# Substitutions in a minibinder against Legionella bile acid beta-glucosidase

A tryptophan sits near the middle of the site on this target, a bile acid beta-glucosidase from Legionella (the sequence may cover just one domain). Around it lies a mostly helical surface, with nonpolar patches bordered by lysines and arginines. All structures and effects described here were computed, and none rests on a binding measurement.

Target sequence: MYSDELFDHTFNECVNEWNNVIVPYYNNFLDYIKNCDPRSPMISRYIEQGWTHYAYLHRNLAEKIYTELKMVEDELSPQQKARYNELVTYMKDSLTDEKQTFNQIVQARKRQLNNPIPMPIFEEQIESNQIFPDNSIYHCISFE

Starting binder: MLSKEEVLRSLDKIERFAKVAINISFNLYEEVLLGDDDDDEEKRRLLSDEKFKKKLEEEFKKD

Predicted starting complex, target first:
């Protein structure tokens, strides 16, 4: 029943949403958090709103996957089920890695506060890779 | 400008917001999309805007 053409189209739409909406949003938001001045009193509200939007991005993608693929899972071929499980497991595992990465970012900011670095260094230092963990956990999905 | 102590509390709060958002999203993938033999109606309700918003607001207000 579920044709390979329809499955591939829907699957690719989900991958494109991950790659072109969620990943760019997260990477830009994470860069903001790494570079913001934590002493600004407005930062907490902006970051709460940003995490709220991030959760809605995942909810929107999860809703698409549910309505278009999960609800018809009994009609999927074994190969299509395997690709479905691989895609969703990758998305789930990426969130696990993200939790650890974000904890490391917060600990790095706390260390900077406890071992003071002059504010000009904070404002002039652009090499976030040397202070903060790599963003490599959120790579675009590539399925061939 | 926030004091050092206020900044430390702000960083803890920022990390908690991240954990809430990430955990809620993780549960959508694991329980709704990978879960077995659950009530499909309940899964659709968990994805509804109203219930999702309520759960986010409740989790953000916890200490």

The 63-residue binder laid its first helix along the site, passing over the tryptophan, W51, while its second and third helices met the target around Y56, R59 and Y66. In each round, a script made substitutions in the running best, initially the starting binder.

## Round 1: L2→A

The L2→A variant, modelled in complex with the target, was seemingly no different as a binder. In the binder's N-terminal loop, L2 had packed against target R39 and P41 and made a backbone hydrogen bond with R39. Alanine kept only the packing on R39, which suggested that this end of the interface had some slack. The running best was unchanged.

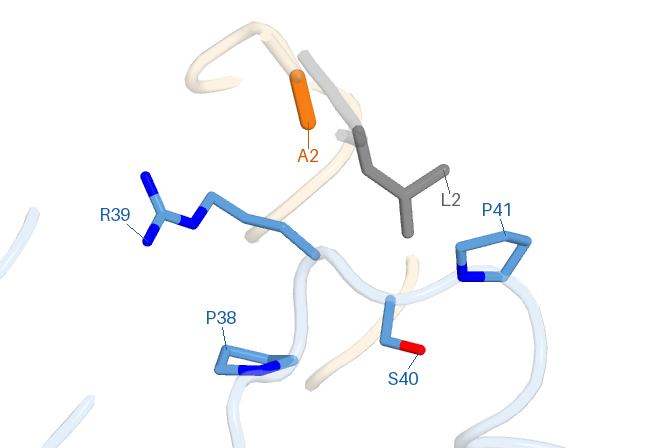
L2→A beside target P38, R39, S40 and P41, with the old side chain in gray, the new one in orange and target residues in blue. Here and below, any dashes link polar atoms that lie close in one sampled model; the text counts only contacts that most of the models share.

## Round 2: L28→F and Y29→W

With L28→F and Y29→W, predicted recognition of the target was far poorer. Y29, in the first helix, had hydrogen-bonded to target H58 and nestled among V88, M91, K92 and L95. Tryptophan kept the hydrogen bond and reached further, to target L61 and I65, while F28 stayed on target R59 but lost A62. Two enlarged neighbours may have crowded the interface, although neither could be blamed individually. Both were discarded.

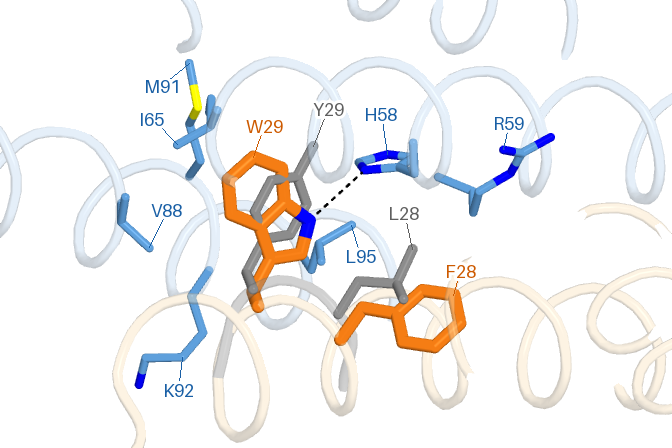
L28→F and Y29→W with target H58, R59, I65, V88, M91, K92 and L95.

## Round 3: K43→I and S48→F

Following K43→I and S48→F, the target was expected to be bound about as well as by the running best. K43, in the second helix, had rested on target Y66, near the like charge of K70; isoleucine made no lasting contact. Loop residue S48 had only grazed target R59, whereas phenylalanine lay against E63, Y66 and T67. Binder D49 also lost its salt bridge to target R59. Gains and losses may have cancelled, and the pair was not kept.

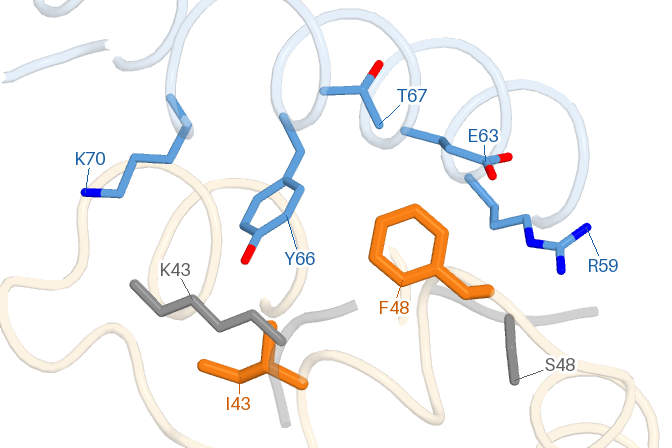
K43→I and S48→F with target R59, E63, Y66, T67 and K70.

## Round 4: D49→K

The D49→K variant was predicted to associate with the target more readily than the running best. In the third helix, D49 had formed a salt bridge with target R59. Lysine still packed against that arginine but put a positive charge beside it, which would ordinarily be unfavorable. Elsewhere, binder F17 picked up target I47 and binder K53 picked up target Y56, while binder S25 lost target L95. These contacts offered no clear explanation, but the salt bridge was evidently dispensable in the model. This variant became the running best.

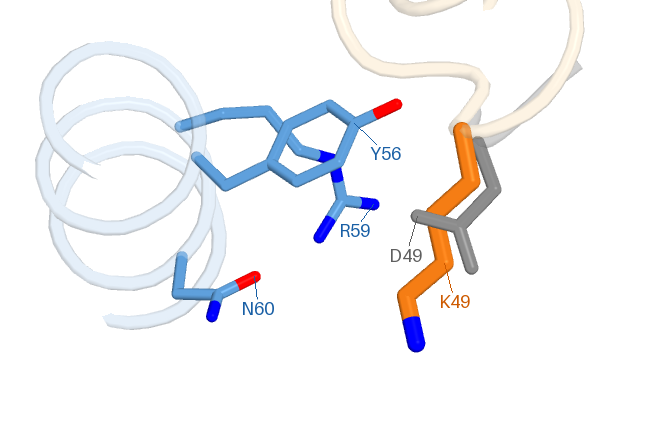
D49→K with target Y56, R59 and N60.

## Round 5: V32→I and D37→K

Modelled on the target, the variant carrying V32→I and D37→K appeared to bind much like the running best. Near the end of the first helix, isoleucine leaned on target Y66 just as valine had. Loop residue D37 had lacked a stable partner, and lysine reached target M71 and E73, hydrogen-bonding to the M71 backbone. The extra contacts at the rim brought no evident benefit, and neither substitution was retained.

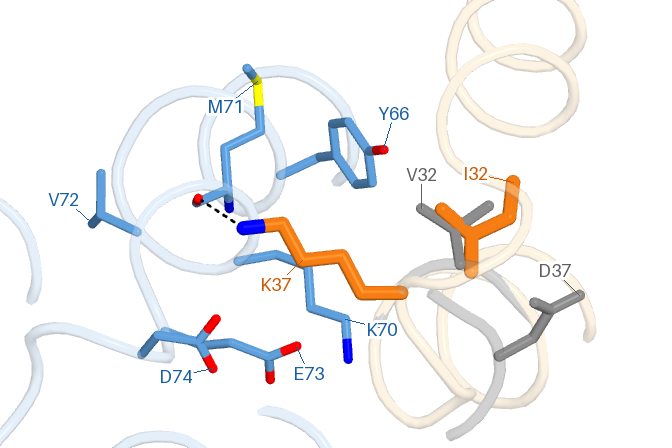
V32→I and D37→K with target Y66 and K70 through D74, the old binder overlaid on the new pose.

## Round 6: N27→G and L34→F

In the N27→G and L34→F variant, computed recognition of the target was poorer. Position 27 had no consistent target contact before or after. Phenylalanine at 34 kept leucine's partners, target V88 and K92, and added T89, but binder Y29 shifted off V88 and onto target A62. Glycine may have destabilized the first helix, or the larger ring may have displaced Y29; the round could not separate the two. The running best stood.

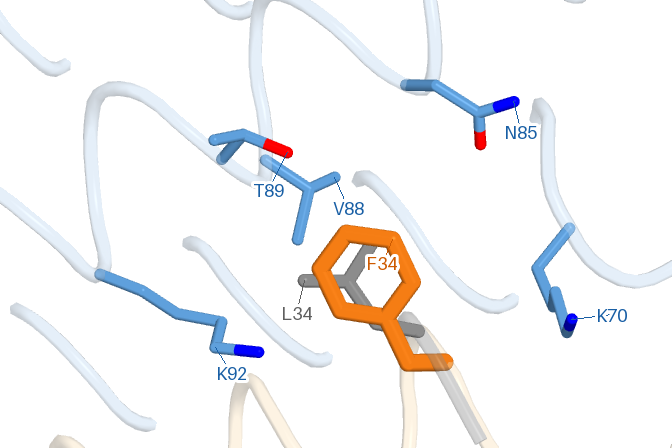
L34→F with target K70, N85, V88, T89 and K92.

## Round 7: V7→D and E30→Q

After V7→D and E30→Q, predicted binding was about level with the running best. Early in the first helix, V7 had touched target P38, R39 and L113. Aspartate gave up P38 and formed a salt bridge with R39, perhaps trading nonpolar contact for charge pairing. Glutamine at 30 lay against target K92 as glutamate had. Neither was carried forward.

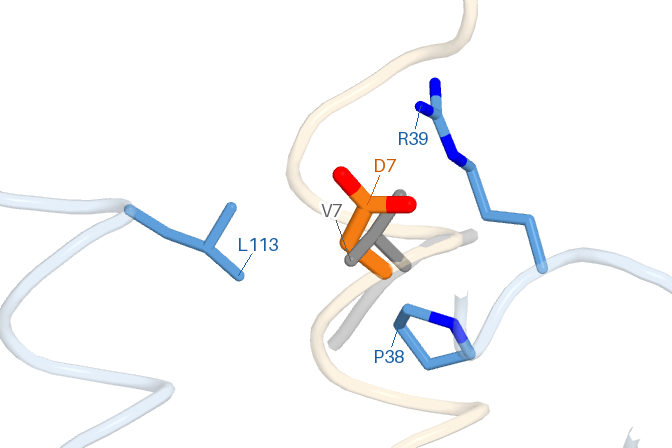
V7→D with target P38, R39 and L113.

## Round 8: D37→K

With D37→K alone, the binder was expected to associate as readily as the running best. Where aspartate had made no persistent contact, lysine this time touched target E73 and formed a salt bridge with D74. Its partners differed partly from those in round 5, as might be expected of a mobile loop whose exposed charge pairs contribute little. The running best kept D37.

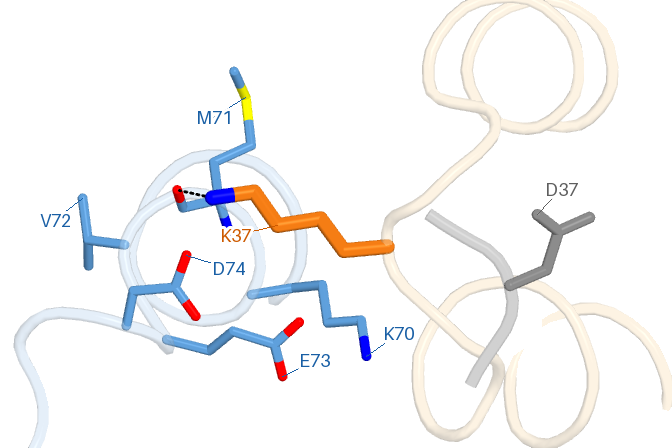
D37→K with target K70 through D74, the old binder superimposed on the new pose.

## Round 9: L47→F and F52→I

The modelled L47→F and F52→I variant was seemingly neither a stronger nor a weaker binder. In the second helix, F47 preserved leucine's backbone hydrogen bond to target R59 and its packing on A62, E63 and Y66, and also packed on R59. In the third helix, the smaller I52 held target Y56 and R59 but no longer reached A55. This patch appeared to accept different hydrophobic shapes. The pair was not adopted.

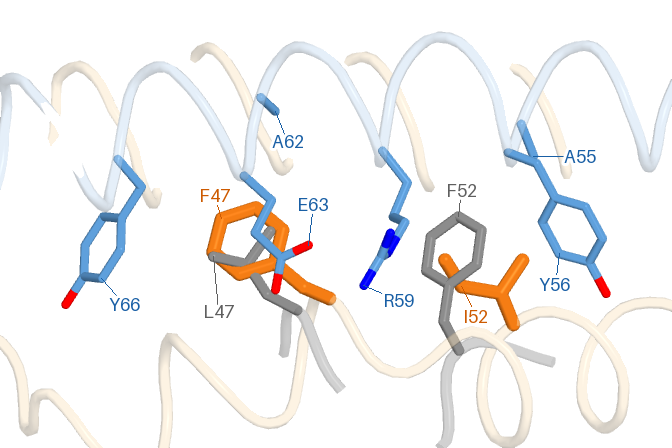
L47→F and F52→I with target A55, Y56, R59, A62, E63 and Y66.

## Round 10: Y29→L

In the Y29→L variant, recognition of the target was predicted to be poorer. Leucine still touched target M91, K92 and L95, but lost V88 and both the packing and the hydrogen bond with H58. Being shorter and lacking a hydroxyl, it probably could not span the pocket. The round 2 variant had fared poorly despite keeping the hydrogen bond, so overall fit likely mattered too. Y29 stayed.

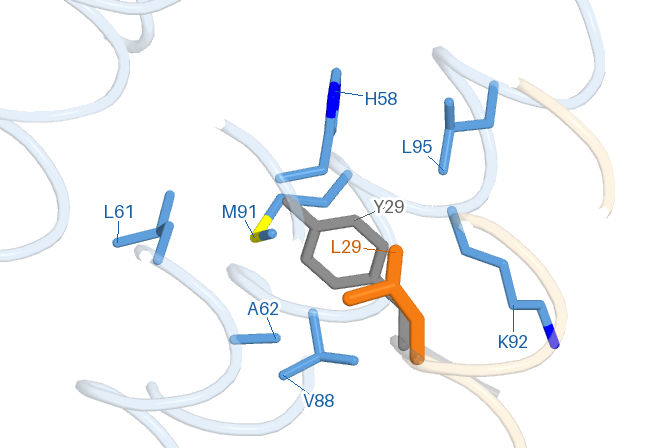
Y29→L with target H58, L61, A62, V88, M91, K92 and L95.

## Round 11: F26→E and K43→R

Following F26→E and K43→R, the target was expected to be bound less well than by the running best. F26, in the first helix, had covered target L95 and K92. Glutamate kept L95, lost K92, and gained a hydrogen bond to target T96 and a salt bridge with K99. R43 lost lysine's contact with target Y66. Since I43 had done likewise in round 3 without a net penalty, placing a charge on a nonpolar patch at 26 was the likelier, though unproven, cause. Both were dropped.

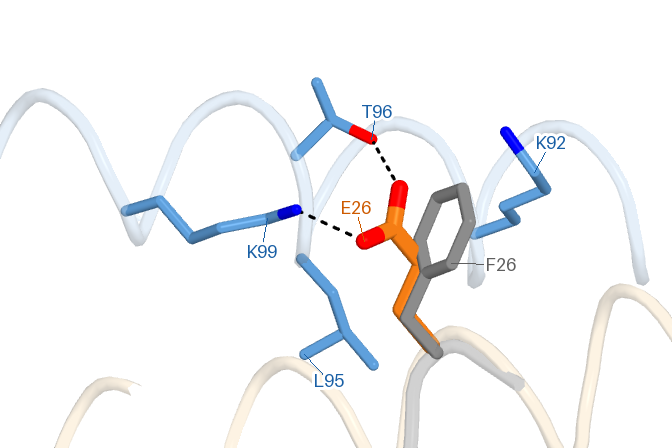
F26→E with target K92, L95, T96 and K99.

## Round 12: E15→D and F26→L

The E15→D and F26→L variant was computed to associate about as readily as the running best. Midway along the first helix, aspartate preserved glutamate's hydrogen bond to target N103 and its contact with V106. Leucine covered target K92 and L95 as phenylalanine had, suggesting that position 26 needed hydrophobic surface more than an aromatic ring. The running best did not change.

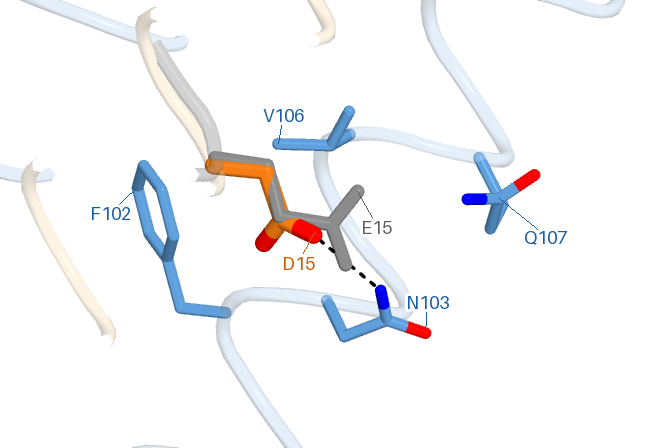
E15→D with target F102, N103, V106 and Q107.

## Round 13: L11→H and G35→E

In the modelled complex, the L11→H and G35→E variant seemed to bind no differently. Histidine kept the first-helix contacts of L11 with target P38, R109 and K110, and added a hydrogen bond to R109. In the loop, E35 retained glycine's hydrogen bond to target K70, which used the backbone and so needed no particular side chain. Binder E15 exchanged its hydrogen bond to target N103 for a salt bridge with K110. Neither substitution was kept.

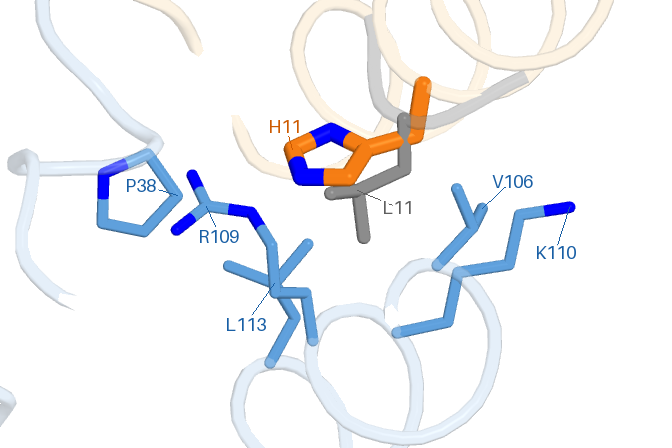
L11→H with target P38, V106, R109, K110 and L113.

## Round 14: S25→I

With S25→I, predicted recognition of the target was essentially intact. Serine, in the first helix, had touched only target H58, and isoleucine extended to Y54, A55 and L95 as well. However, binder I14 moved from target F102 to V106, and binder L28 lost target A62. Filling this space may have cost contact elsewhere along the helix. S25 remained.

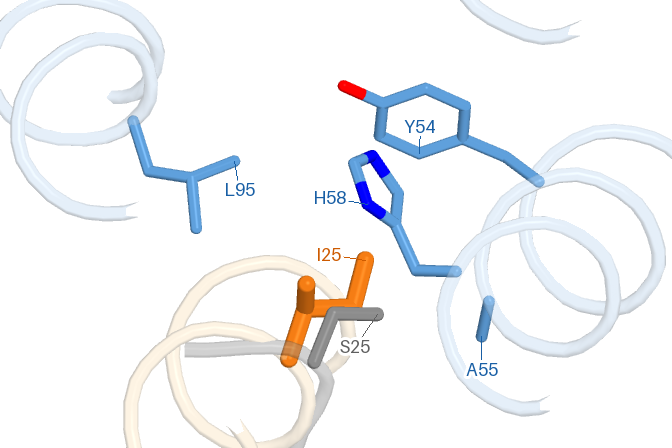
S25→I with target Y54, A55, H58 and L95.

## Round 15: E15→R and F17→L

Following E15→R and F17→L, the target was predicted to be bound better than by the running best. Arginine maintained the hydrogen bond to target N103 and packed on N103 and V106, despite the like charge of target K110 nearby. Leucine kept phenylalanine's contacts with target E48 and W51 but lost I47, and binder K13 gained a salt bridge with E48. A smaller residue at 17 may have let the first helix settle more comfortably, though neither substitution was tested alone. Both entered the running best.

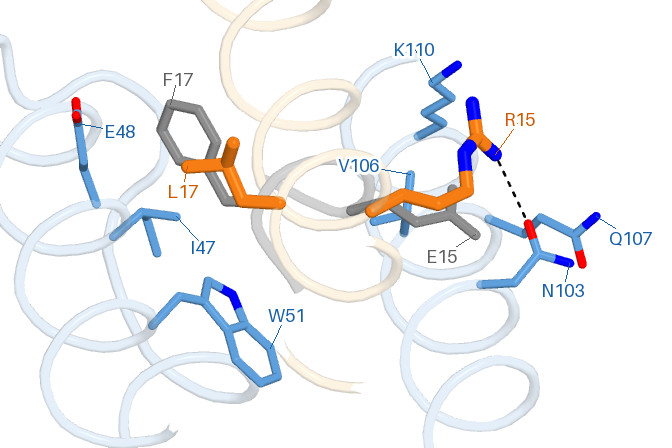
E15→R and F17→L with target I47, E48, W51, N103, V106, Q107 and K110.

## Round 16: R15→E and F52→I

The R15→E and F52→I variant was predicted to associate more readily than the running best. The restored glutamate still hydrogen-bonded to target N103, lost V106, and removed the like-charge pairing with K110. I52 again held target Y56 and R59 without A55. Elsewhere in the third helix, K49 gained target Y56 and F60 gained target S44 and R45, while binder K13 lost its salt bridge. Charge relief or a reseated third helix could have helped, but F52→I had brought no gain alongside L47→F, so the credit remained uncertain. Both were kept.

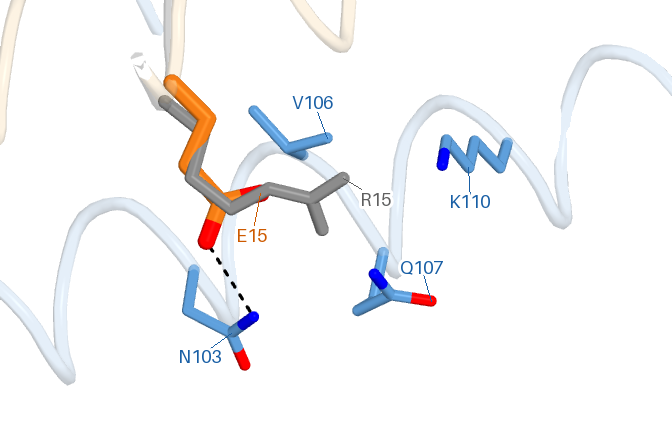
R15→E with target N103, V106, Q107 and K110.

## The final design

The round 16 variant was the best overall. It differed from the start by F17→L, D49→K and F52→I, and was predicted to bind far better, with a confidently modelled interface.

Final binder: MLSKEEVLRSLDKIERLAKVAINISFNLYEEVLLGDDDDDEEKRRLLSKEKIKKKLEEEFKKD

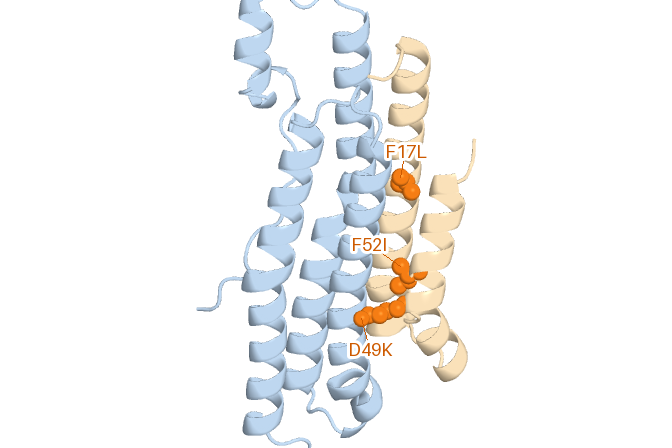
The whole final complex, with the target in pale blue, the binder in pale orange and side chains that differ from the start as orange spheres.

## What the target wants from a binder

The predictions favored a long helix with small or aliphatic residues over target W51, here A18, A21 and I22, although these were never varied. The clearest preference was for tyrosine at binder position 29, reaching target H58 while packing among V88, M91, K92 and L95. Beside it, position 26 appeared to need a hydrophobic side chain, with phenylalanine or leucine covering target L95. Binder L33 and L47 anchored the patch around target A62 and Y66, and glutamate, aspartate or arginine at 15 could each hydrogen-bond to target N103.

Near target Y56 and R59, the predictions favored lysine over aspartate at binder position 49. The best combination also had aliphatic residues at 17 and 52, though their separate contributions were unresolved.

The changes to avoid were leucine at 29 and, with blame less certain, paired bulky aromatics at 28 and 29, glutamate at 26 with arginine at 43, and glycine at 27 with phenylalanine at 34. New salt bridges at the rim, from positions 7 or 37, and extra bulk at 25 brought no predicted gain.